Q: The target is a bacterial TlpA family protein disulfide reductase.

Target sequence: MRSITSLLLTLTIFFLPMSSFTKDISFIPINKKIEINQEMAIIDGETNSKTIILENFDGIHIVNFWASWCGPCIEEISELNKFQQEILTENLNVNLIGINIFDKKKDAIEFYLKYKPFFKTVFDKKNTISVKFSVMGVPETYFVKDGKILFKYMGKINQEILRRGMNESITY

Starting minibinder sequence: EEIEIEIEIDIDIDIVEIGGKKYLRIFIFITIPIPLPEEDKPDVPFQDKFSLPGIEIFLFGYNNDDDDPVFVINIFIEIDLN

Co-folded model of the target and the binder:
Amino acid sequence: MRSITSLLLTLTIFFLPMSSFTKDISFIPINKKIEINQEMAIIDGETNSKTIILENFDGIHIVNFWASWCGPCIEEISELNKFQQEILTENLNVNLIGINIFDKKKDAIEFYLKYKPFFKTVFDKKNTISVKFSVMGVPETYFVKDGKILFKYMGKINQEILRRGMNESITY
Amino acid sequence: EEIEIEIEIDIDIDIVEIGGKKYLRIFIFITIPIPLPEEDKPDVPFQDKFSLPGIEIFLFGYNNDDDDPVFVINIFIEIDLN
């Protein structure tokens, strides 16, 4: 019957062009050197948090920007924790670090206690790190090699995004 | 009682090459901390995104460490230079 066949052809043609224009995982190229030498409070569930000096990222770093009020940030914690576990068990030469931005330290600590990130994360009280990375919103994940931001992914990550970004950083 | 509002504006401008073509990228970050009395505080946190051809706008609000609402307007503009 002409109507059913025409409907299927019309739907196929409509979706084919849309499929051709929709890309898989899309990283946004940055290619920008950064200079960081800043003392940052660690978010570790304690109110009297230790500090570290965050310096230029030697080697490959995956830098995840997050906020405690961010739903997609909550949803991706298990993926980040799984990937951190893989880094450790496989002795991968890559570092995963979180940067808490657009937030209150108290709320970031509560987030940490509830969702238990398995990776080091720091509090960007003045959002100075977010500005150096040109962060637009949360979550955003940046891939850094030897002090240079290579590219980023905007939105919720998964294992495929993290692996592709790591592999592209290695061969960059 | 005098309410002092300090607007912070940061602008980052770069030229990037993607696929052999050059683009001008403009990042504008506007941060507005508003120390309001509790009864006047807006509903935060929130995040909204608005997309136009060559323009991305992020509009969000959160509470900072001093429990002051902070509104943020982040604008990304990409211009084809070819």

All structures and binding outcomes here are computed, not measured.

The first trial is Y62M. The binder's Y62, on strand 4, rests against target W69, F102 and D103 and hydrogen-bonds to N127. What does methionine do?

A: Predicted binding is greatly reduced. M62 keeps only the F102 contact, and the binder shifts. Methionine probably cannot replace both a broad ring and a hydrogen-bonding hydroxyl. The starting sequence remains the working design.

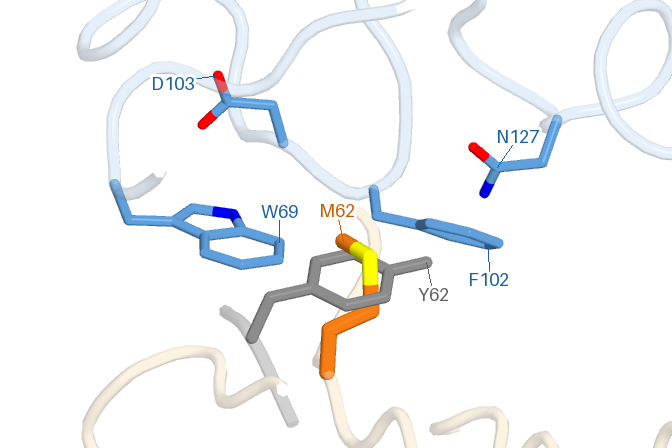
Y62M beside target W69, F102, D103 and N127, with the old side chain gray, the new one orange and target residues blue. Throughout, dashed lines are the polar contacts of just the one model drawn; a bond that most other predictions lack is treated as absent in the text.

Q: What about R25D/F27M/P45K? On strand 2, R25 hydrogen-bonds to the backbone of target P29, and F27 touches target S134 and M136. Loop residue P45 meets target W69.

A: Predicted binding is essentially unchanged, so these are not kept. D25 has no stable contact, M27 retains M136, and K45 still meets W69. The lost contacts may be dispensable here, or the substitutions may offset one another.

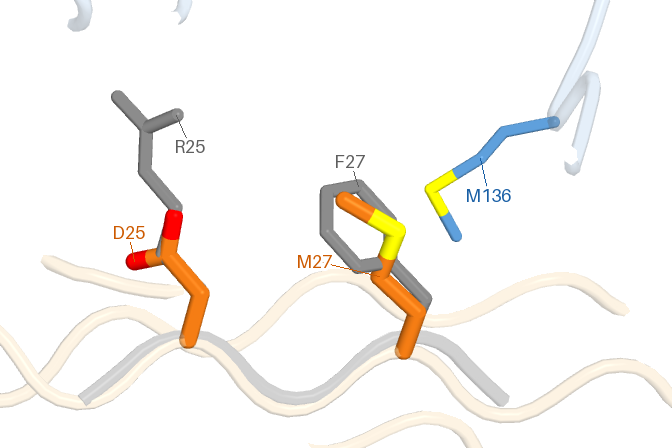
F27M and R25D with target M136, the old binder superimposed on the new pose.

Q: F29, also on strand 2, lies against target S134 and M136. How does F29Y fare?

A: It performs about the same in silico and is set aside. Tyrosine keeps both contacts and adds a hydrogen bond to the S134 backbone, which may only repay the cost of taking the hydroxyl out of water.

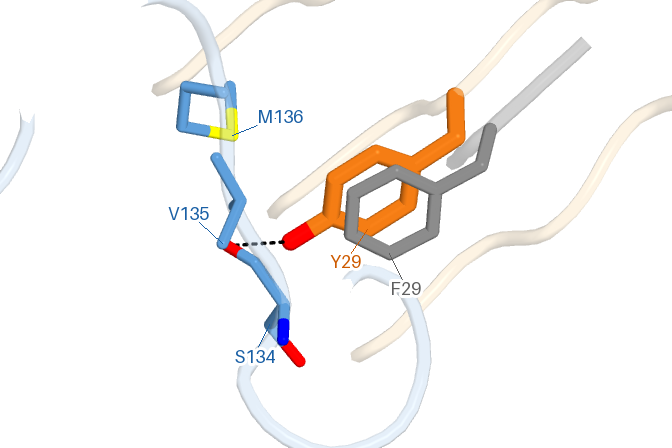
F29Y near target S134, V135 and M136.

Q: And D67E, where the strand 5 aspartate forms a salt bridge with target K104?

A: There is no real change in predicted binding, and D67 stays. Glutamate preserves the bridge and also leans on K104, suggesting that aspartate already reaches far enough.

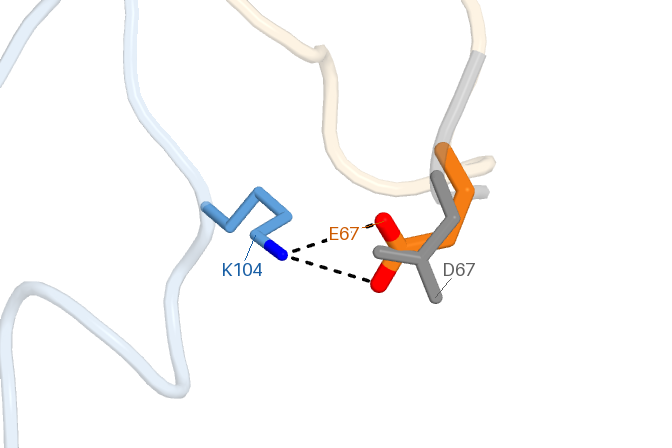
D67E beside target K104.

Q: In P45S/K49S, P45 touches target W69, while K49 on strand 3 has no lasting target contact. What happens?

A: Predicted binding is improved, and this becomes the working design. S45 still touches W69 and S49 has no stable partner, so the contacts do not explain the gain. Altered loop flexibility or charge might contribute, but neither substitution can be credited alone.

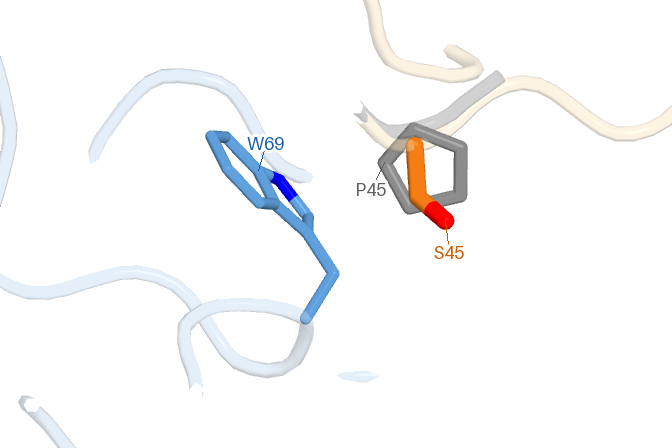
P45S beside target W69.

Q: Next is N63D/N64Y/F76L. On strand 4, N63 grazes target D103 and K104, and N64 grazes K104. F76 on strand 5 sits against target M136.

A: This underperforms badly in silico. The binder cannot be placed reliably, so its new contacts are unknown. An acid near D103, added bulk at 64 or less coverage of M136 could each be responsible.

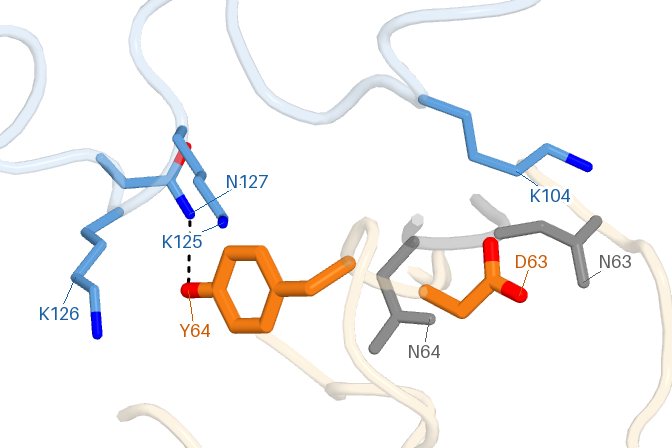
N64Y and N63D with target K104, K125, K126 and N127.

Q: D12 on strand 1 makes a salt bridge with target K32. What comes of D12E?

A: It outperforms the working design in silico and is carried forward. E12 keeps the bridge and reaches target V131. Elsewhere, binder D14 now rests against K32, and binder F60 gains target M136 and G137. The extra methylene probably lets the acid pair with lysine while covering nearby nonpolar surface.

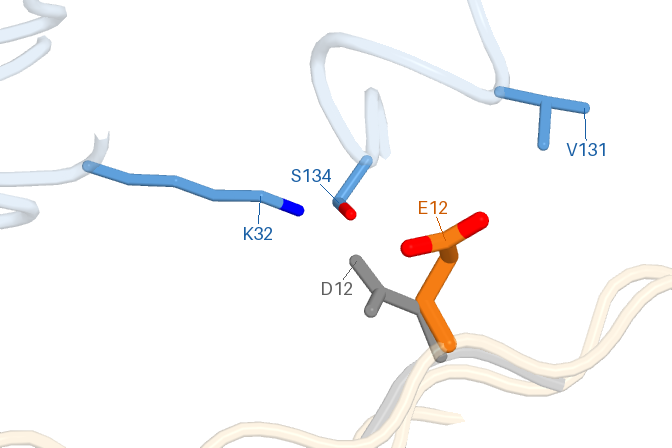
D12E near target K32, V131 and S134.

Q: How about F60N/N63P on strand 4? F60 contacts target W69, F102, M136 and G137, while N63 brushes target D103 and K104.

A: Predicted binding is sharply reduced. N60 keeps F102 and hydrogen-bonds to the M136 backbone, and P63 meets K104. The binder moves, separating its Y62 from W69 and its D67 from K104. Proline lacks a backbone NH and may distort the strand, though this trial cannot separate that from losing the ring.

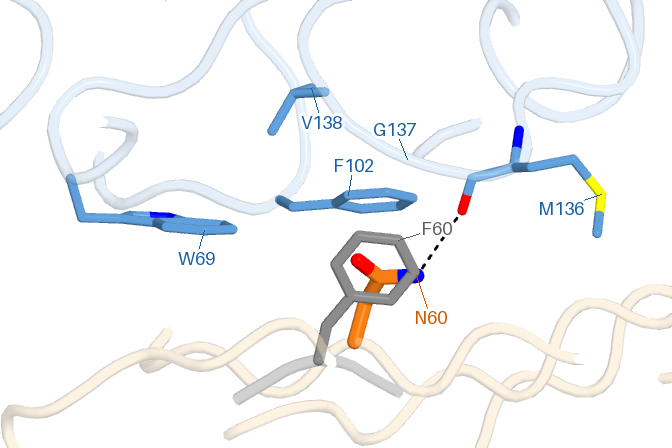
F60N among target W69, F102, M136, G137 and V138.

Q: D14Q/F60L/V72L changes that same F60, along with D14, which is salt-bridged to target K32, and V72 on strand 5, which touches target F102. What is the result?

A: The design falls far behind in silico. Q14 has no stable contact, both leucines touch only F102, and the binder shifts, breaking its E12 bridge to K32 too. Losing both charge pairs is a plausible cause, although the leucines may also fit poorly.

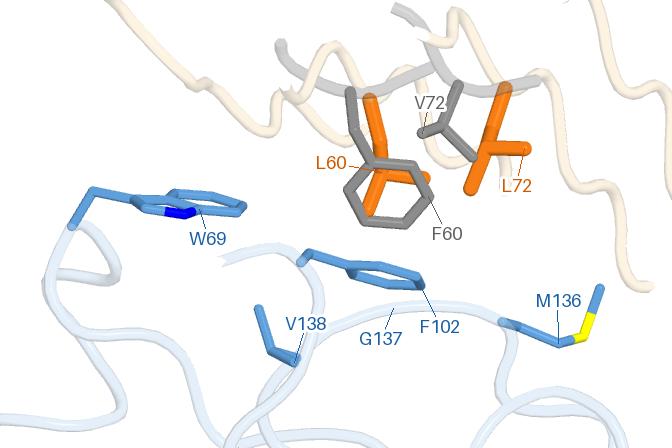
F60L and V72L with target W69, F102 and M136.

Q: What does T31S/E56L do? T31 on strand 2 has no persistent target contact, and E56 on strand 4 only skims target M136.

A: It greatly reduces predicted binding. S31 and L56 make no new contacts, yet the binder repositions, with F29 leaving target S134 and Y62 leaving target W69. The effect may be indirect, since serine favors strands less than threonine does.

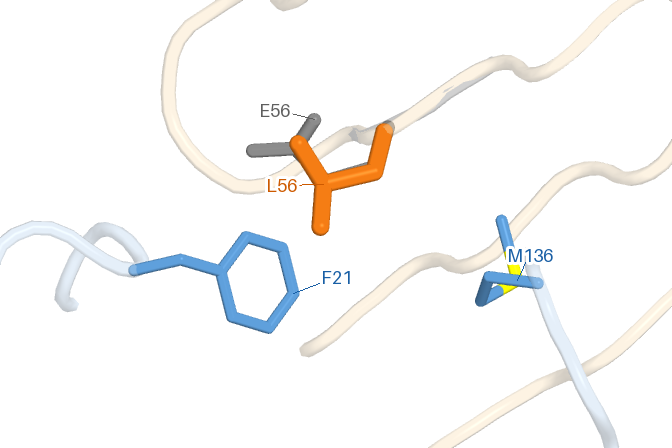
E56L with target F21 and M136, the old binder superimposed on the new pose.

Q: And E56L alone, starting from that same glancing contact with M136?

A: Predicted binding is reduced, though less severely, suggesting that T31S adds to the loss in the pair. L56 reaches target M154, but on strand 1, D10 loses target V131 and D14 loses target K32. The added hydrophobic contact apparently does not make up for removing the glutamate.

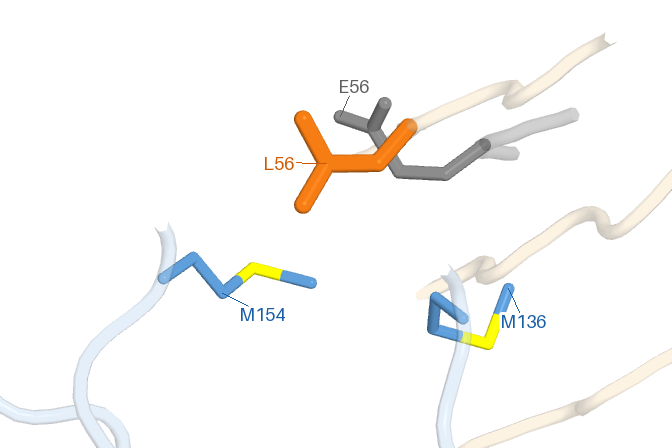
E56L near target M136 and M154.

Q: In R25L/S45A/F46Y, R25 bonds to the backbone of target P29, S45 touches target W69, and F46 on strand 3 grazes W69. How does it compare?

A: It underperforms the working design in silico. L25 only brushes P29, A45 and Y46 meet W69 much as their predecessors do, and the binder shifts. The missing hydrogen bond may matter, but its effect is not isolated.

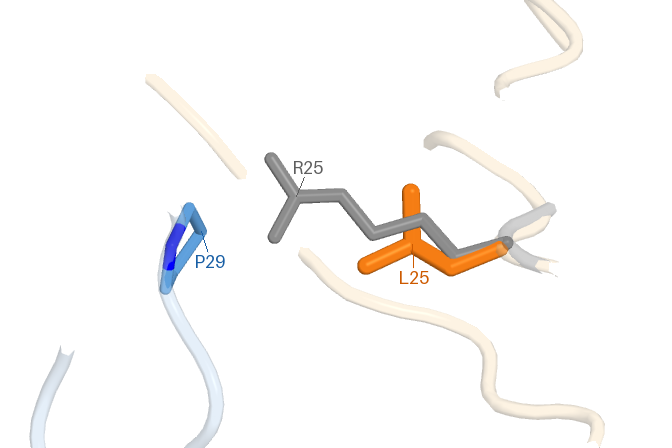
R25L beside target P29, the old binder superimposed on the new pose.

Q: What if R25Y alone replaces the arginine that bonds to P29?

A: The reduction in predicted binding is large. Y25 lies against target I28 and gives up the P29 bond, while binder D10 and D14 again lose their contacts. The neutral trial containing R25D also lacks that bond, so the ring's bulk may be part of the problem.

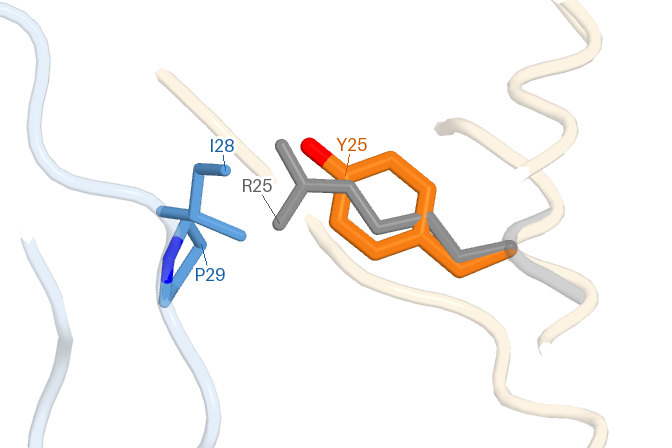
R25Y near target I28 and P29.

Q: P35 sits in a binder loop without any regular target contact. Does P35T matter?

A: Predicted binding is reduced, although T35 has no stable contact either. D10 and D14 lose their partners, as they do after several unrelated substitutions, so the contacts offer no specific explanation. Proline may help hold the loop's shape.

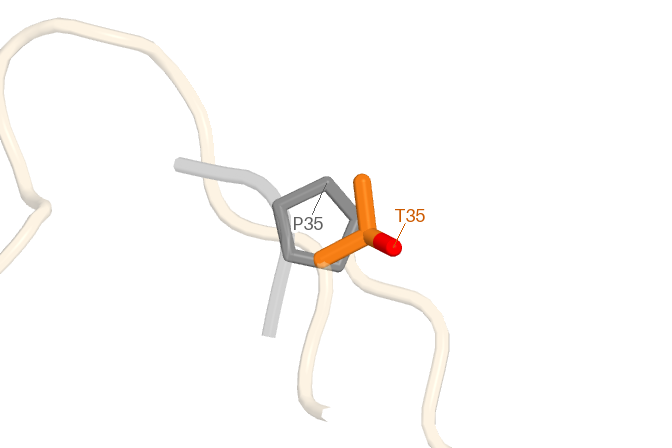
P35T, with no target residue close enough to show.

Q: Next is F29I/Y62I/D67Y. F29 now touches target V131 and S134, Y62 meets target W69, F102, D103 and N127, and D67 pairs with target K104.

A: It underperforms by a wide margin in silico, and no dependable arrangement of the complex emerges. Isoleucine cannot supply Y62's ring or hydroxyl, echoing Y62M, but removing the ring at 29 and the charge at 67 could also contribute.

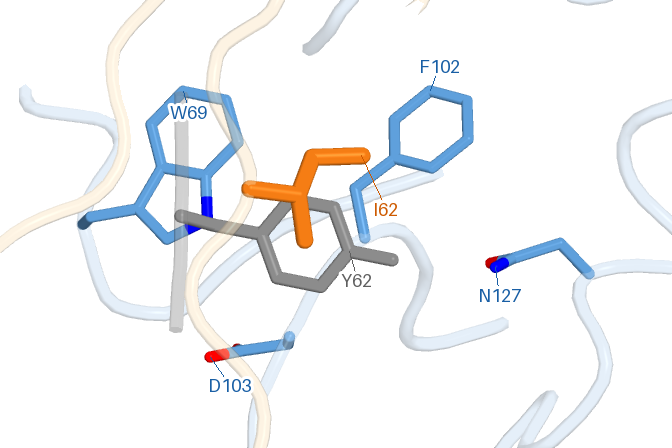
Y62I with target W69, F102, D103 and N127.

Q: What about D10Y/S45K/F60N? D10 touches target V131, S45 touches target W69, and F60 spans target W69, F102, M136 and G137.

A: Predicted binding is improved, and all three join the working design. Y10 rests on V131, K45 on W69, and N60 touches F102 while hydrogen-bonding to the M136 backbone. Binder E12 gains a hydrogen bond to target S134, and binder D65 a salt bridge to target K125, although D14 loses K32 and Y62 loses W69. Tyrosine may cover V131 better, and the new polar bonds may offset the lost ring, but no substitution is isolated. The earlier F60N/N63P loss therefore seems to reflect the proline or the surrounding sequence.

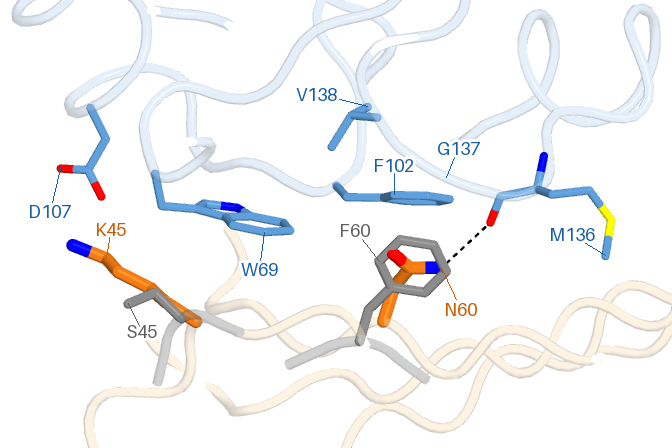
F60N and S45K with target W69, F102, D107 and M136.

Q: Which design is best overall?

A: This last one, which far outperforms the start in silico and has a confidently modelled interface. It carries D10Y/D12E/P45K/K49S/F60N.

Final sequence: EEIEIEIEIYIEIDIVEIGGKKYLRIFIFITIPIPLPEEDKPDVKFQDSFSLPGIEIFLNGYNNDDDDPVFVINIFIEIDLN

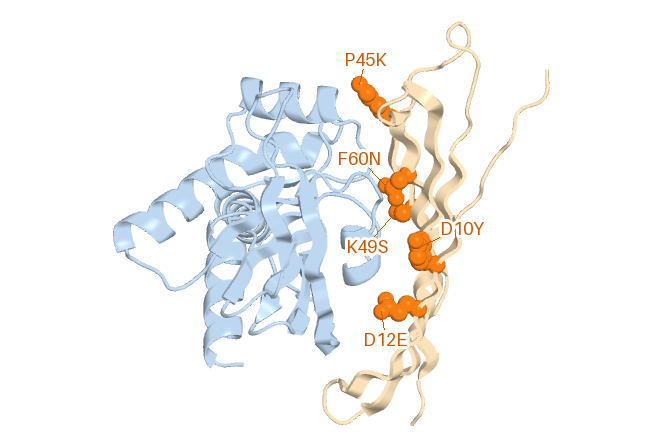
The final complex, with the target pale blue, the binder pale orange and side chains that differ from the start as orange spheres.

Q: What does this target want from a binder?

A: The predictions favor a sheet that covers target M136 and F102 with largely nonpolar side chains: binder F27, F58 and F76 around the former, and Y62 and V72 against the latter. Tyrosine suits position 62, where it also bonds to target N127. The binder's amides Q47, N60 and N74 engage the target backbone at V138 and M136, while K45 and Q47 meet target W69.

Around these, the models favor acids facing target lysines: glutamate at 12 for K32, aspartate at 65 for K125, and either acid at 67 for K104. Binder Y10 and F29 cover target V131, and R25 reaches the backbone of target P29.

The predictions argue against Y62M, R25Y, E56L and P35T individually, and less certainly against proline at 63 or serine at 31. An added contact does not guarantee better predicted binding, and residues that make none can still matter.